Designing a minibinder against a DUF6593 domain-containing protein from Jaapia argillacea MUCL 33604

Target sequence: MSQRLTLTNDSPLRTILLDDHNIPQYKISTPLTLFRSTTTITRCTTGKDEELARIQWHTMRNSRILFQGQILDVGDFFKRKGRLSRDRKFNAPDGQEYEWVTQLRGMELIQTTHPKTAIACFKEHTLNIFSSNHNAQLDIYPAGRHMVDLIITTFVYVEQKRRERKESTTSSGSNASWSAGGC

Starting binder: GLTPPEQFVLKLAQFLPKYAEFRRVVVAEGDDPDDLSQENDDDYPPEAAALRVQMDDHLGEMDQAVERWLAEQ

Predicted structure:
């Protein structure tokens, strides 16, 4: 069955991911800085938290992801169709290719190599007159159970970039791209 | 030694000429230095990318100066 993680705060950089029993599974934290920040992603286990990844955000060069003892330069790890593409492809250690695909109110992770398979789905926080308000949710499907740590890590990076692009398109064309932690 | 505010100002003073040169290089290549879609090093010619590394280092040093200043409070 799917695993649902609910964000306690509407920020990929500063939140706790709760399971269906409201038990913390992941903690994501980013200290406030002016220009450069580091996001730490921690797996919550009984009696002990373990750091699983860090994202070193840069505004003037490629950011870096430290994951399971490897340093991933985001410009090498994520593939784009072009500068304007919002979708991000990557190859995982399991030998398959995956893609975060932008949706109207979130994004979906799919395996792009055969057989194409839904891996995870993120639905952003909603607050409107016509539907129930709900916190943002990340659903991880059975096909993604072997790579949850990587899904969480890539989710944080890609969702933060998606939010930065949305903020850029709603401004008058002048934008402060200096803070990756602006949530 | 320099105080944190003095260190911040020093690093800002080092950053600004590099930013001006970065803009000149990008314009000389026919690009828009204010194009926000340019987020990867590979989006820039090598000279501009090298300036971005130096600018990024100065920004990090300015962050460090602010951090030290706050710790002294």
């Amino acid at each position: 069955m799917s695993q649902r993680l609910t964000l306690t705060n509407d920020s990929p950089l500063r939140t706790i991911l709760l399971d269906d029993h409201n038990i913390p599974q992941y903690k994501i934290s980013t200290p406030l800085t002016l220009f450069r920040s580091t996001t730490t992603i921690t797996r919550c286990t009984t009696g002990k938290d373990e750091e699983l990844a860090r994202i070193q955000w840069h505004t003037m060069r490629n950011s870096r992801i430290l994951f399971q003892g490897q340093i991933l330069d985001v410009g090498d790890f994520f593939k784009r169709k072009g500068r304007l593409s919002r979708d991000r492809k990557f190859n995982a250690p399991d030998g398959q290719e995956y893609e975060w695909v932008t949706q109207l109110r979130g994004m979906e992770l799919i395996q792009t190599t055969h057989p194409k398979t839904a891996i995870a789905c993120f639905k952003e926080h909603t607050l409107n007159i016509f539907s129930s308000n709900h916190n943002a949710q990340l659903d991880i499907y059975p096909a993604g159970r072997h790579m949850v740590d990587l899904i969480i890590t890539t989710f944080v990076y890609v969702e933060q970039k998606r939010r930065e692009r949305k903020e850029s398109t709603t401004s008058s064309g002048s934008n402060a791209s200096w803070s990756a932690g602006g949530c | 030694g320099l105080t944190p505010p003095e260190q911040f100002v020093l690093k800002l003073a080092q950053f600004l000429p590099k930013y001006a040169e970065f803009r000149r290089v990008v314009v000389a290549e026919g690009d828009d230095p204010d194009d926000l879609s340019q987020e990867n090093d590979d989006d820039y010619p090598p000279e501009a990318a090298a300036l971005r590394v130096q600018m990024d280092d100065h920004l990090g040093e300015m962050d460090q100066a602010v951090e030290r200043w706050l710790a002294e409070q």

All structures were predicted, and every effect on binding was computed from those models rather than measured.

1. The first round made the binder loop substitutions Q38R and N40D. Q38 had rested against target R83, and N40 against target R80. Computed binding went up, and this became the working design. D40 formed a salt bridge with R80, while R38 stayed against R83 despite their like charges. Binder D56 also gained hydrogen bonds to the target backbone at T59 and M60, so the new bridge may not explain the gain.

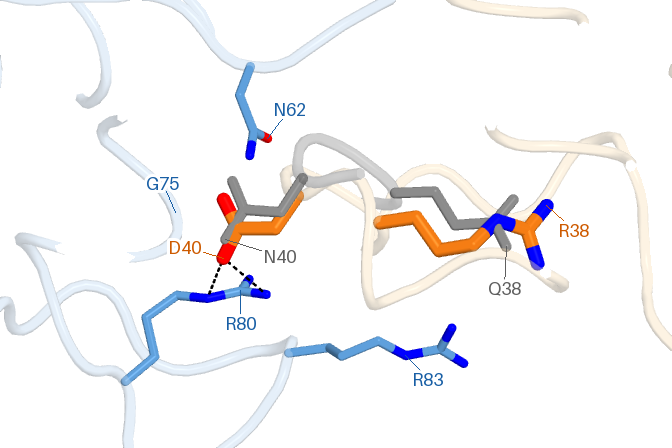
Q38R and N40D near target R80 and R83, with old side chains gray, new ones orange and target residues blue. Only one of the repeated predictions is pictured each time, with dashes for its possible hydrogen bonds; the text counts only contacts that most of the models share.

2. S37G, D41V and D43K all fell in the loop. S37 had grazed target R83 and L84, D41 had hydrogen-bonded with target N62, and D43 had paired with target R80. Computed binding went down sharply, and no reliable complex emerged. A lysine facing arginines and a valine without a polar side chain were both plausible causes.

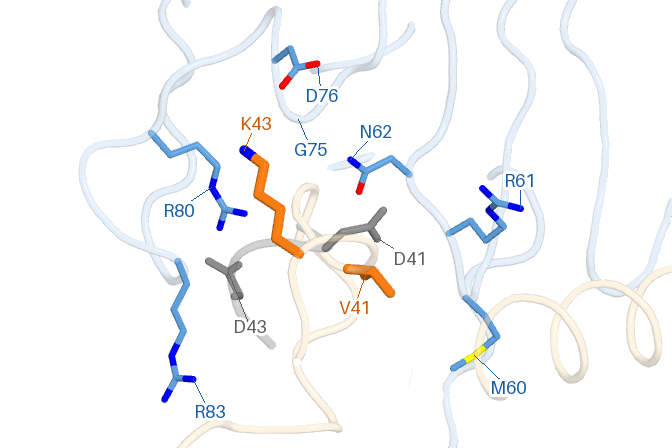
D41V and D43K with target R61, N62, R80 and R83.

3. This round combined loop S37A with L59I and E67K in helix 2. L59 had packed against target F35, T59 and M60, while S37 lightly touched target R83 and L84, and E67 target T33. Computed binding went down. I59 lost T59, and binder D56 lost its bonds to the backbone of target T59 and M60. Isoleucine's branch near the backbone may have fitted less well, though the substitution was not isolated.

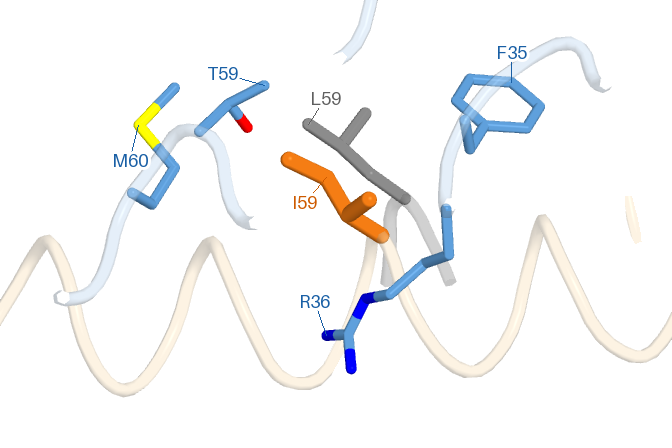
L59I with target F35, T59 and M60.

4. Next came F22S in helix 1, L36P in the loop and V66A in helix 2. F22 had no lasting target contact, L36 lay against target S174, and V66 brushed target L34. Together they sent computed binding up and were carried forward. P36 only grazed target S168, and the other positions gained nothing. Proline may have stiffened the loop, but the contacts did not explain the gain.

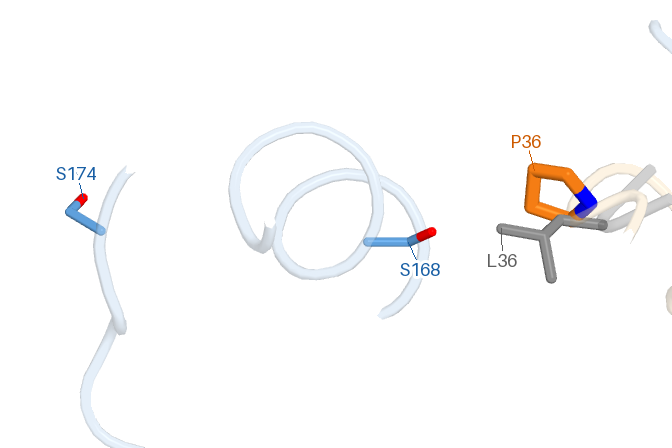
L36P with target S168 and S174.

5. R52S and L59F altered helix 2. R52 had packed on target M60 and hydrogen-bonded to its backbone, and L59 had lain against target F35, T59 and M60. The result was a large drop in computed binding, with no dependable pose. Serine was probably too short to replace arginine, and phenylalanine may have crowded the leucine's site.

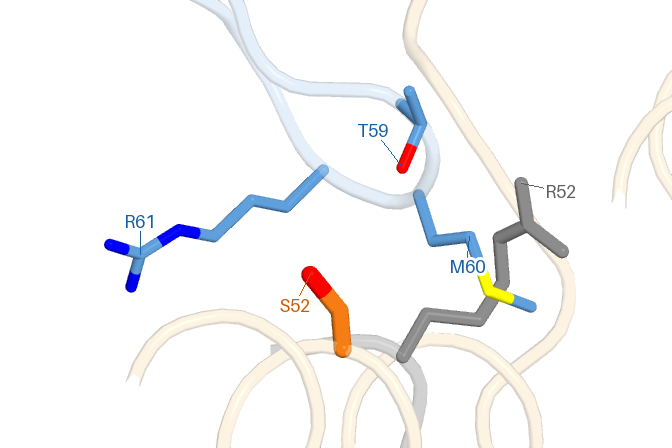
R52S with target T59, M60 and R61.

6. R38K and E39K were joined by L59A. R38 had sat against target R83, E39 had formed salt bridges with target R80, R88 and R165, and L59 had packed by target F35 and M60. Computed binding went far down, and the binder could not be placed confidently. K39 likely turned attraction into repulsion, while alanine offered little hydrophobic surface.

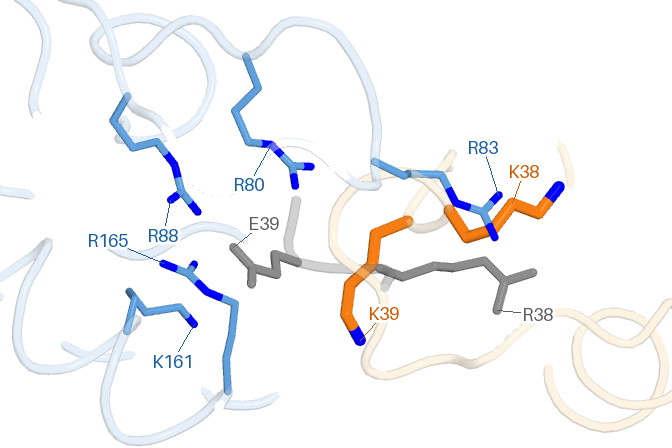
E39K and R38K, overlaid on the earlier pose, with target R80, R83, R88 and R165.

7. The substitutions were P36H, M55Q and D57E. In helix 2, M55 had packed against target M60 and D57 had skimmed target R36; P36 had grazed target S168. Down went computed binding, by a wide margin, leaving no trustworthy complex. Polar glutamine may have suited M60 poorly, or the loop may have needed its proline.

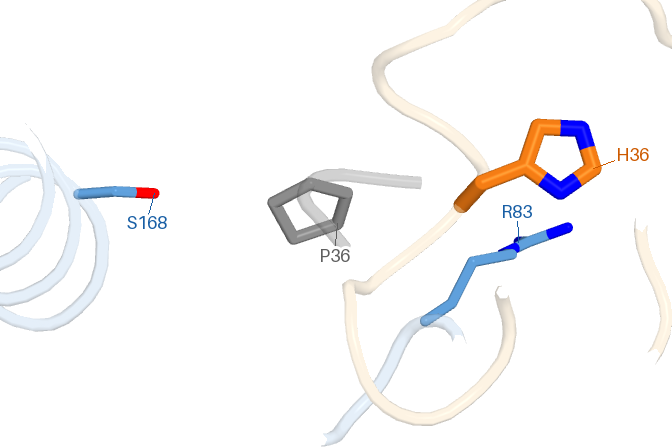
P36H, overlaid on the earlier pose, with target R83 and S168.

8. D31W replaced a loop aspartate paired with target R83, and G60A a helix 2 glycine just touching target R36. Computed binding fell steeply. The binder shifted: W31 found no steady partner, A60 pressed against R36, and binder D40 lost its bridge to target R80. The added methyl may have pushed the helix aside, although the bulky tryptophan could also have contributed.

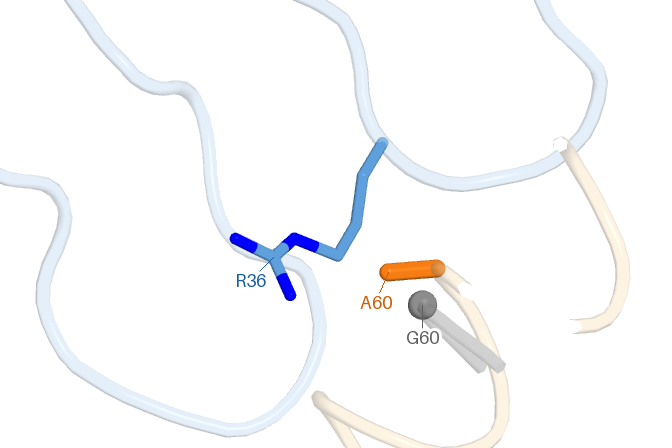
G60A with target R36.

9. F8H in helix 1 accompanied L59F and D63T. All the old residues had touched target F35, and D63 had also hydrogen-bonded to the backbone of target L34, F35 and R36. This brought computed binding down heavily. H8 left the interface, F59 kept only target M60, and T63 lost the hydrogen bonds. A carboxylate can accept bonds from a run of backbone NH groups, which threonine probably could not match.

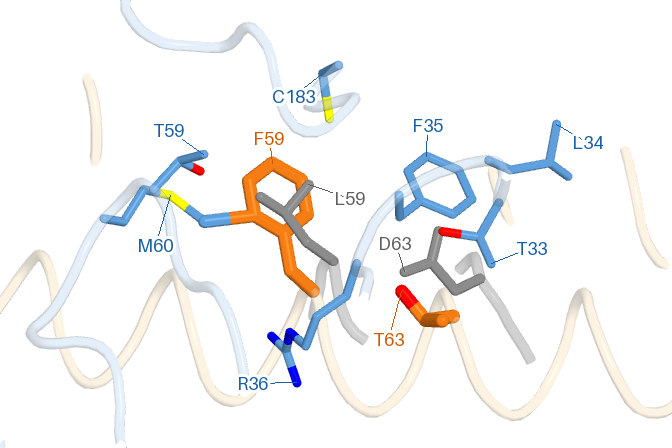
L59F and D63T with target L34, F35, R36 and M60.

10. D35T and E39Q neutralized loop acids. D35 had paired with target R83, and E39 with target R80, R88 and R165. Computed binding went down markedly. T35 made no stable contact, while Q39 touched R80 and hydrogen-bonded to R88 without any salt bridge. Glutamine is close to glutamate in shape, so lost charge was the likely problem.

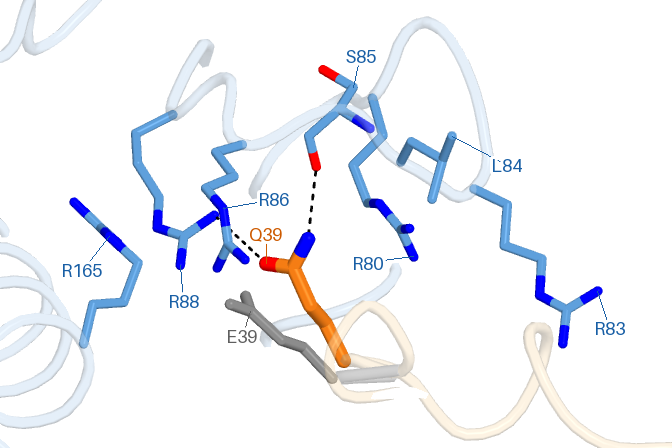
E39Q with target R80, R88 and R165.

11. This round brought S37L, D41E and V53E. S37 had hydrogen-bonded to target R83, D41 had bonded with target N62, and both D41 and helix 2's V53 had touched target R61. A large fall in computed binding followed. L37 moved to target L84, E53 stayed against R61, and E41 gained a salt bridge to R61. Binder D56, however, lost its bonds to the backbone of target T59 and M60, suggesting that helix 2 sat less well.

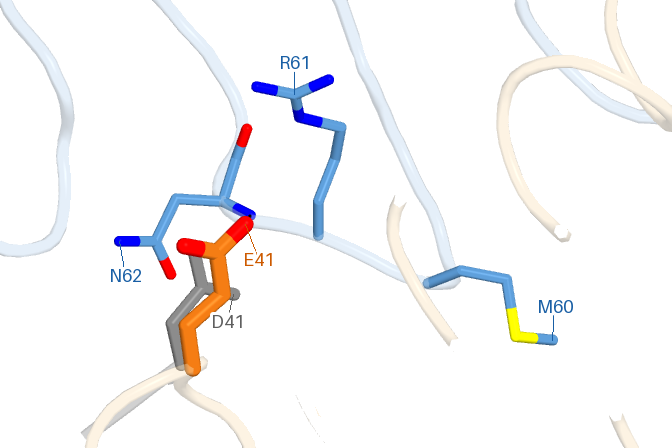
D41E with target M60, R61 and N62.

12. D40Y, R52H and G60L were tried together. D40 had paired with target R80, R52 had bonded to the backbone of target M60, and G60 had grazed target R36. Computed binding ended far lower. In a shifted pose, Y40 lay against target M60 and R61, H52 lost the backbone bond, and L60 met R36. As in round 8, a side chain at binder position 60 may have displaced the helix.

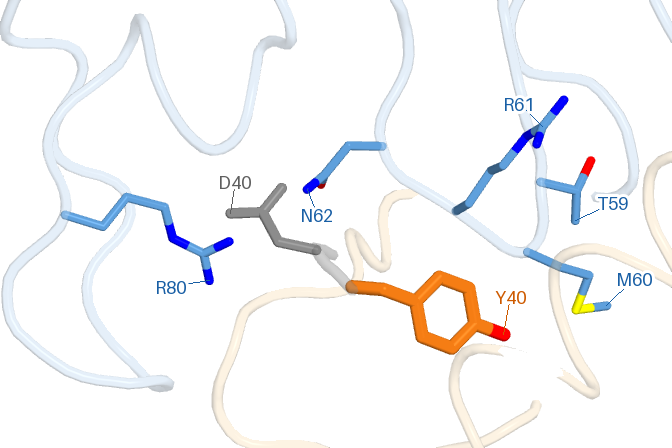
D40Y with target M60, R61, N62 and R80.

13. R38Y, R52W and A66V changed residues lying against target R83, bonded to target M60 and brushing target L34, respectively. They drove computed binding far down, and no convincing pose was found. V66 had been tolerated in earlier designs, so suspicion fell on the new aromatic rings, especially tryptophan in place of the slender, flexible R52.

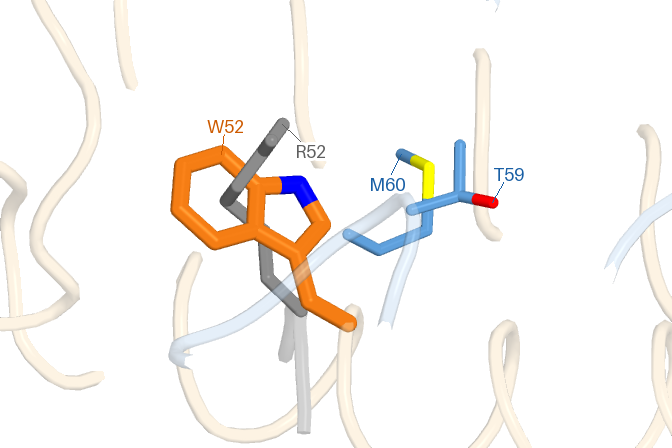
R52W with target T59 and M60.

14. F8Y and L59Y changed residues packed against target F35, and D31N removed an acid paired with target R83. Computed binding dropped substantially. Y8 hardly reached F35, N31 had no steady partner, and Y59 touched target F35, R36 and M60 but lost target T59. The tyrosines may have been too large or polar for this hydrophobic patch.

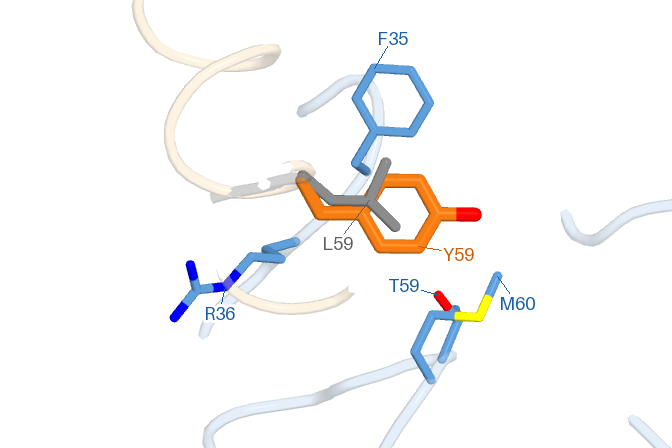
L59Y with target F35, R36, T59 and M60.

15. F8Y returned with D35M and R38H. F8 had packed on target F35, D35 had paired with target R83, and R38 had lain beside that arginine. Computed binding went down a long way. H38 hydrogen-bonded to R83, but M35 made no lasting contact, Y8 only skimmed target L34 and F35, and binder D56 lost its bridge to target R36. Weaker packing and lost charge pairs probably outweighed the new bond.

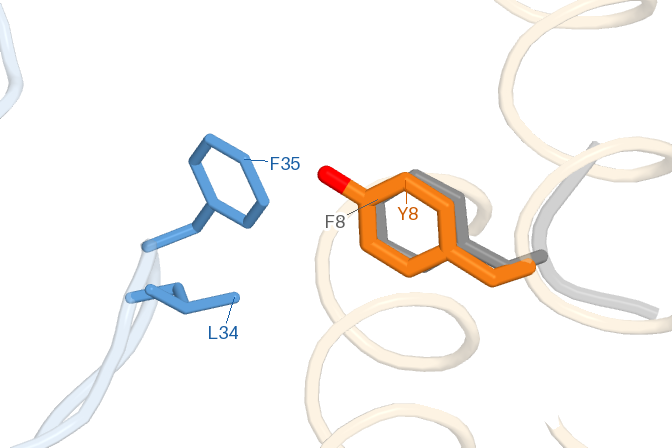
F8Y with target L34 and F35.

16. F8H and M62Y replaced residues packed against target F35, while R52M replaced the arginine bonded to target M60. The loss of computed binding was large, and the model settled on no reliable pose. Methionine cannot donate arginine's hydrogen bond, and more polar rings may have suited F35 poorly.

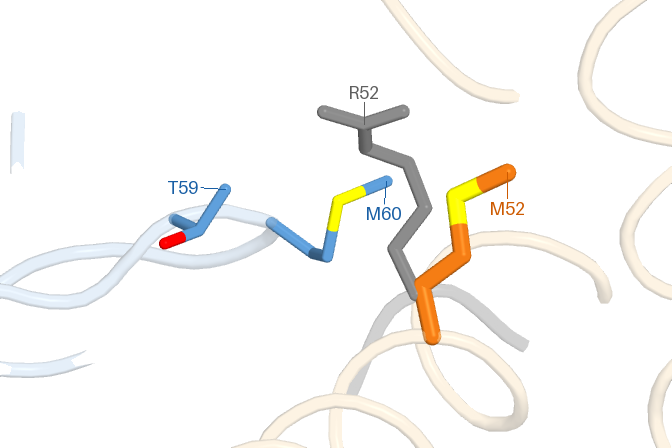
R52M, overlaid on the earlier pose, with target T59 and M60.

17. D31L and D40N in the loop came with E72Q in helix 2. D31 had paired with target R83 and D40 with target R80, while E72 had no steady contact. Computed binding went up, making this the working design. L31 and Q72 had no regular partner, and N40 only grazed target N62, G75 and R80. The contacts did not explain the gain, but both lost salt bridges were evidently dispensable here, which cautions against blaming the loss of D31's charge in rounds 8 and 14.

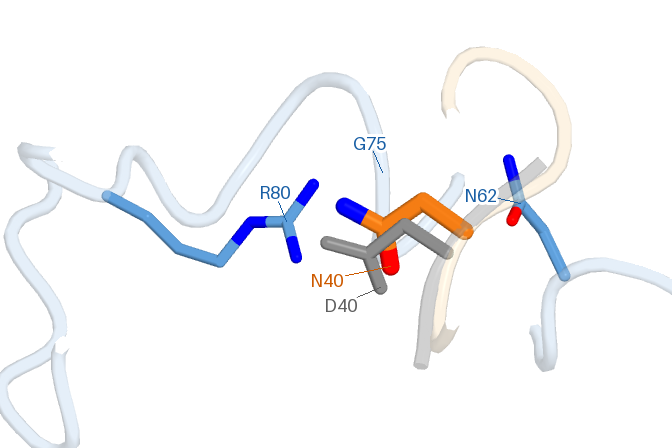
D40N with target N62, G75 and R80.

The best design came from round 17, with computed binding far above the start. It carried F22S, D31L, L36P, Q38R, V66A and E72Q, and position 40 had returned to asparagine.

Final binder: GLTPPEQFVLKLAQFLPKYAESRRVVVAEGLDPDDPSRENDDDYPPEAAALRVQMDDHLGEMDQAAERWLAQQ

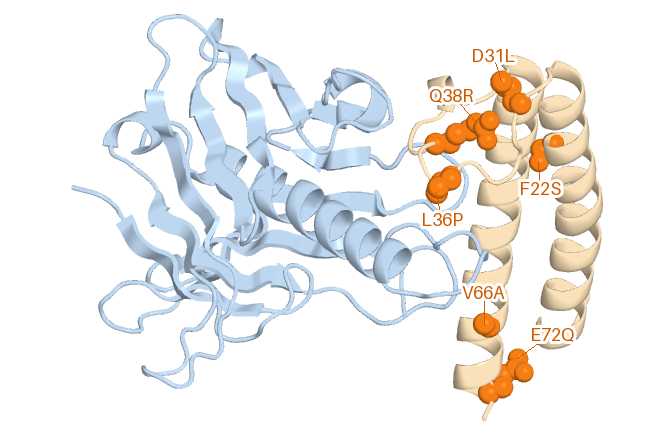
The final complex, with the target pale blue, the binder pale orange and side chains that differ from the start as orange spheres.

The predictions favor hydrophobic side chains against target L34, F35 and M60, supplied by binder F8, F15, M55, L59 and M62. They favor polar anchors around that patch: binder D63 on the backbone of target residues 34 to 36, D56 on target R36 and the T59 and M60 backbone, R52 on the M60 backbone, and D41 on target N62. In the binder loop they favor well-placed acids, with D35 facing target R83, E39 facing R88 and R165, and D43 facing R80; acids at binder positions 31 and 40 appear optional.

They disfavor neutralizing or reversing those well-placed charges, replacing binder R52 or L59, putting polar rings at position 8, and enlarging G60. Because substitutions always came in groups, these preferences remain inferences, firmest where a pattern recurred.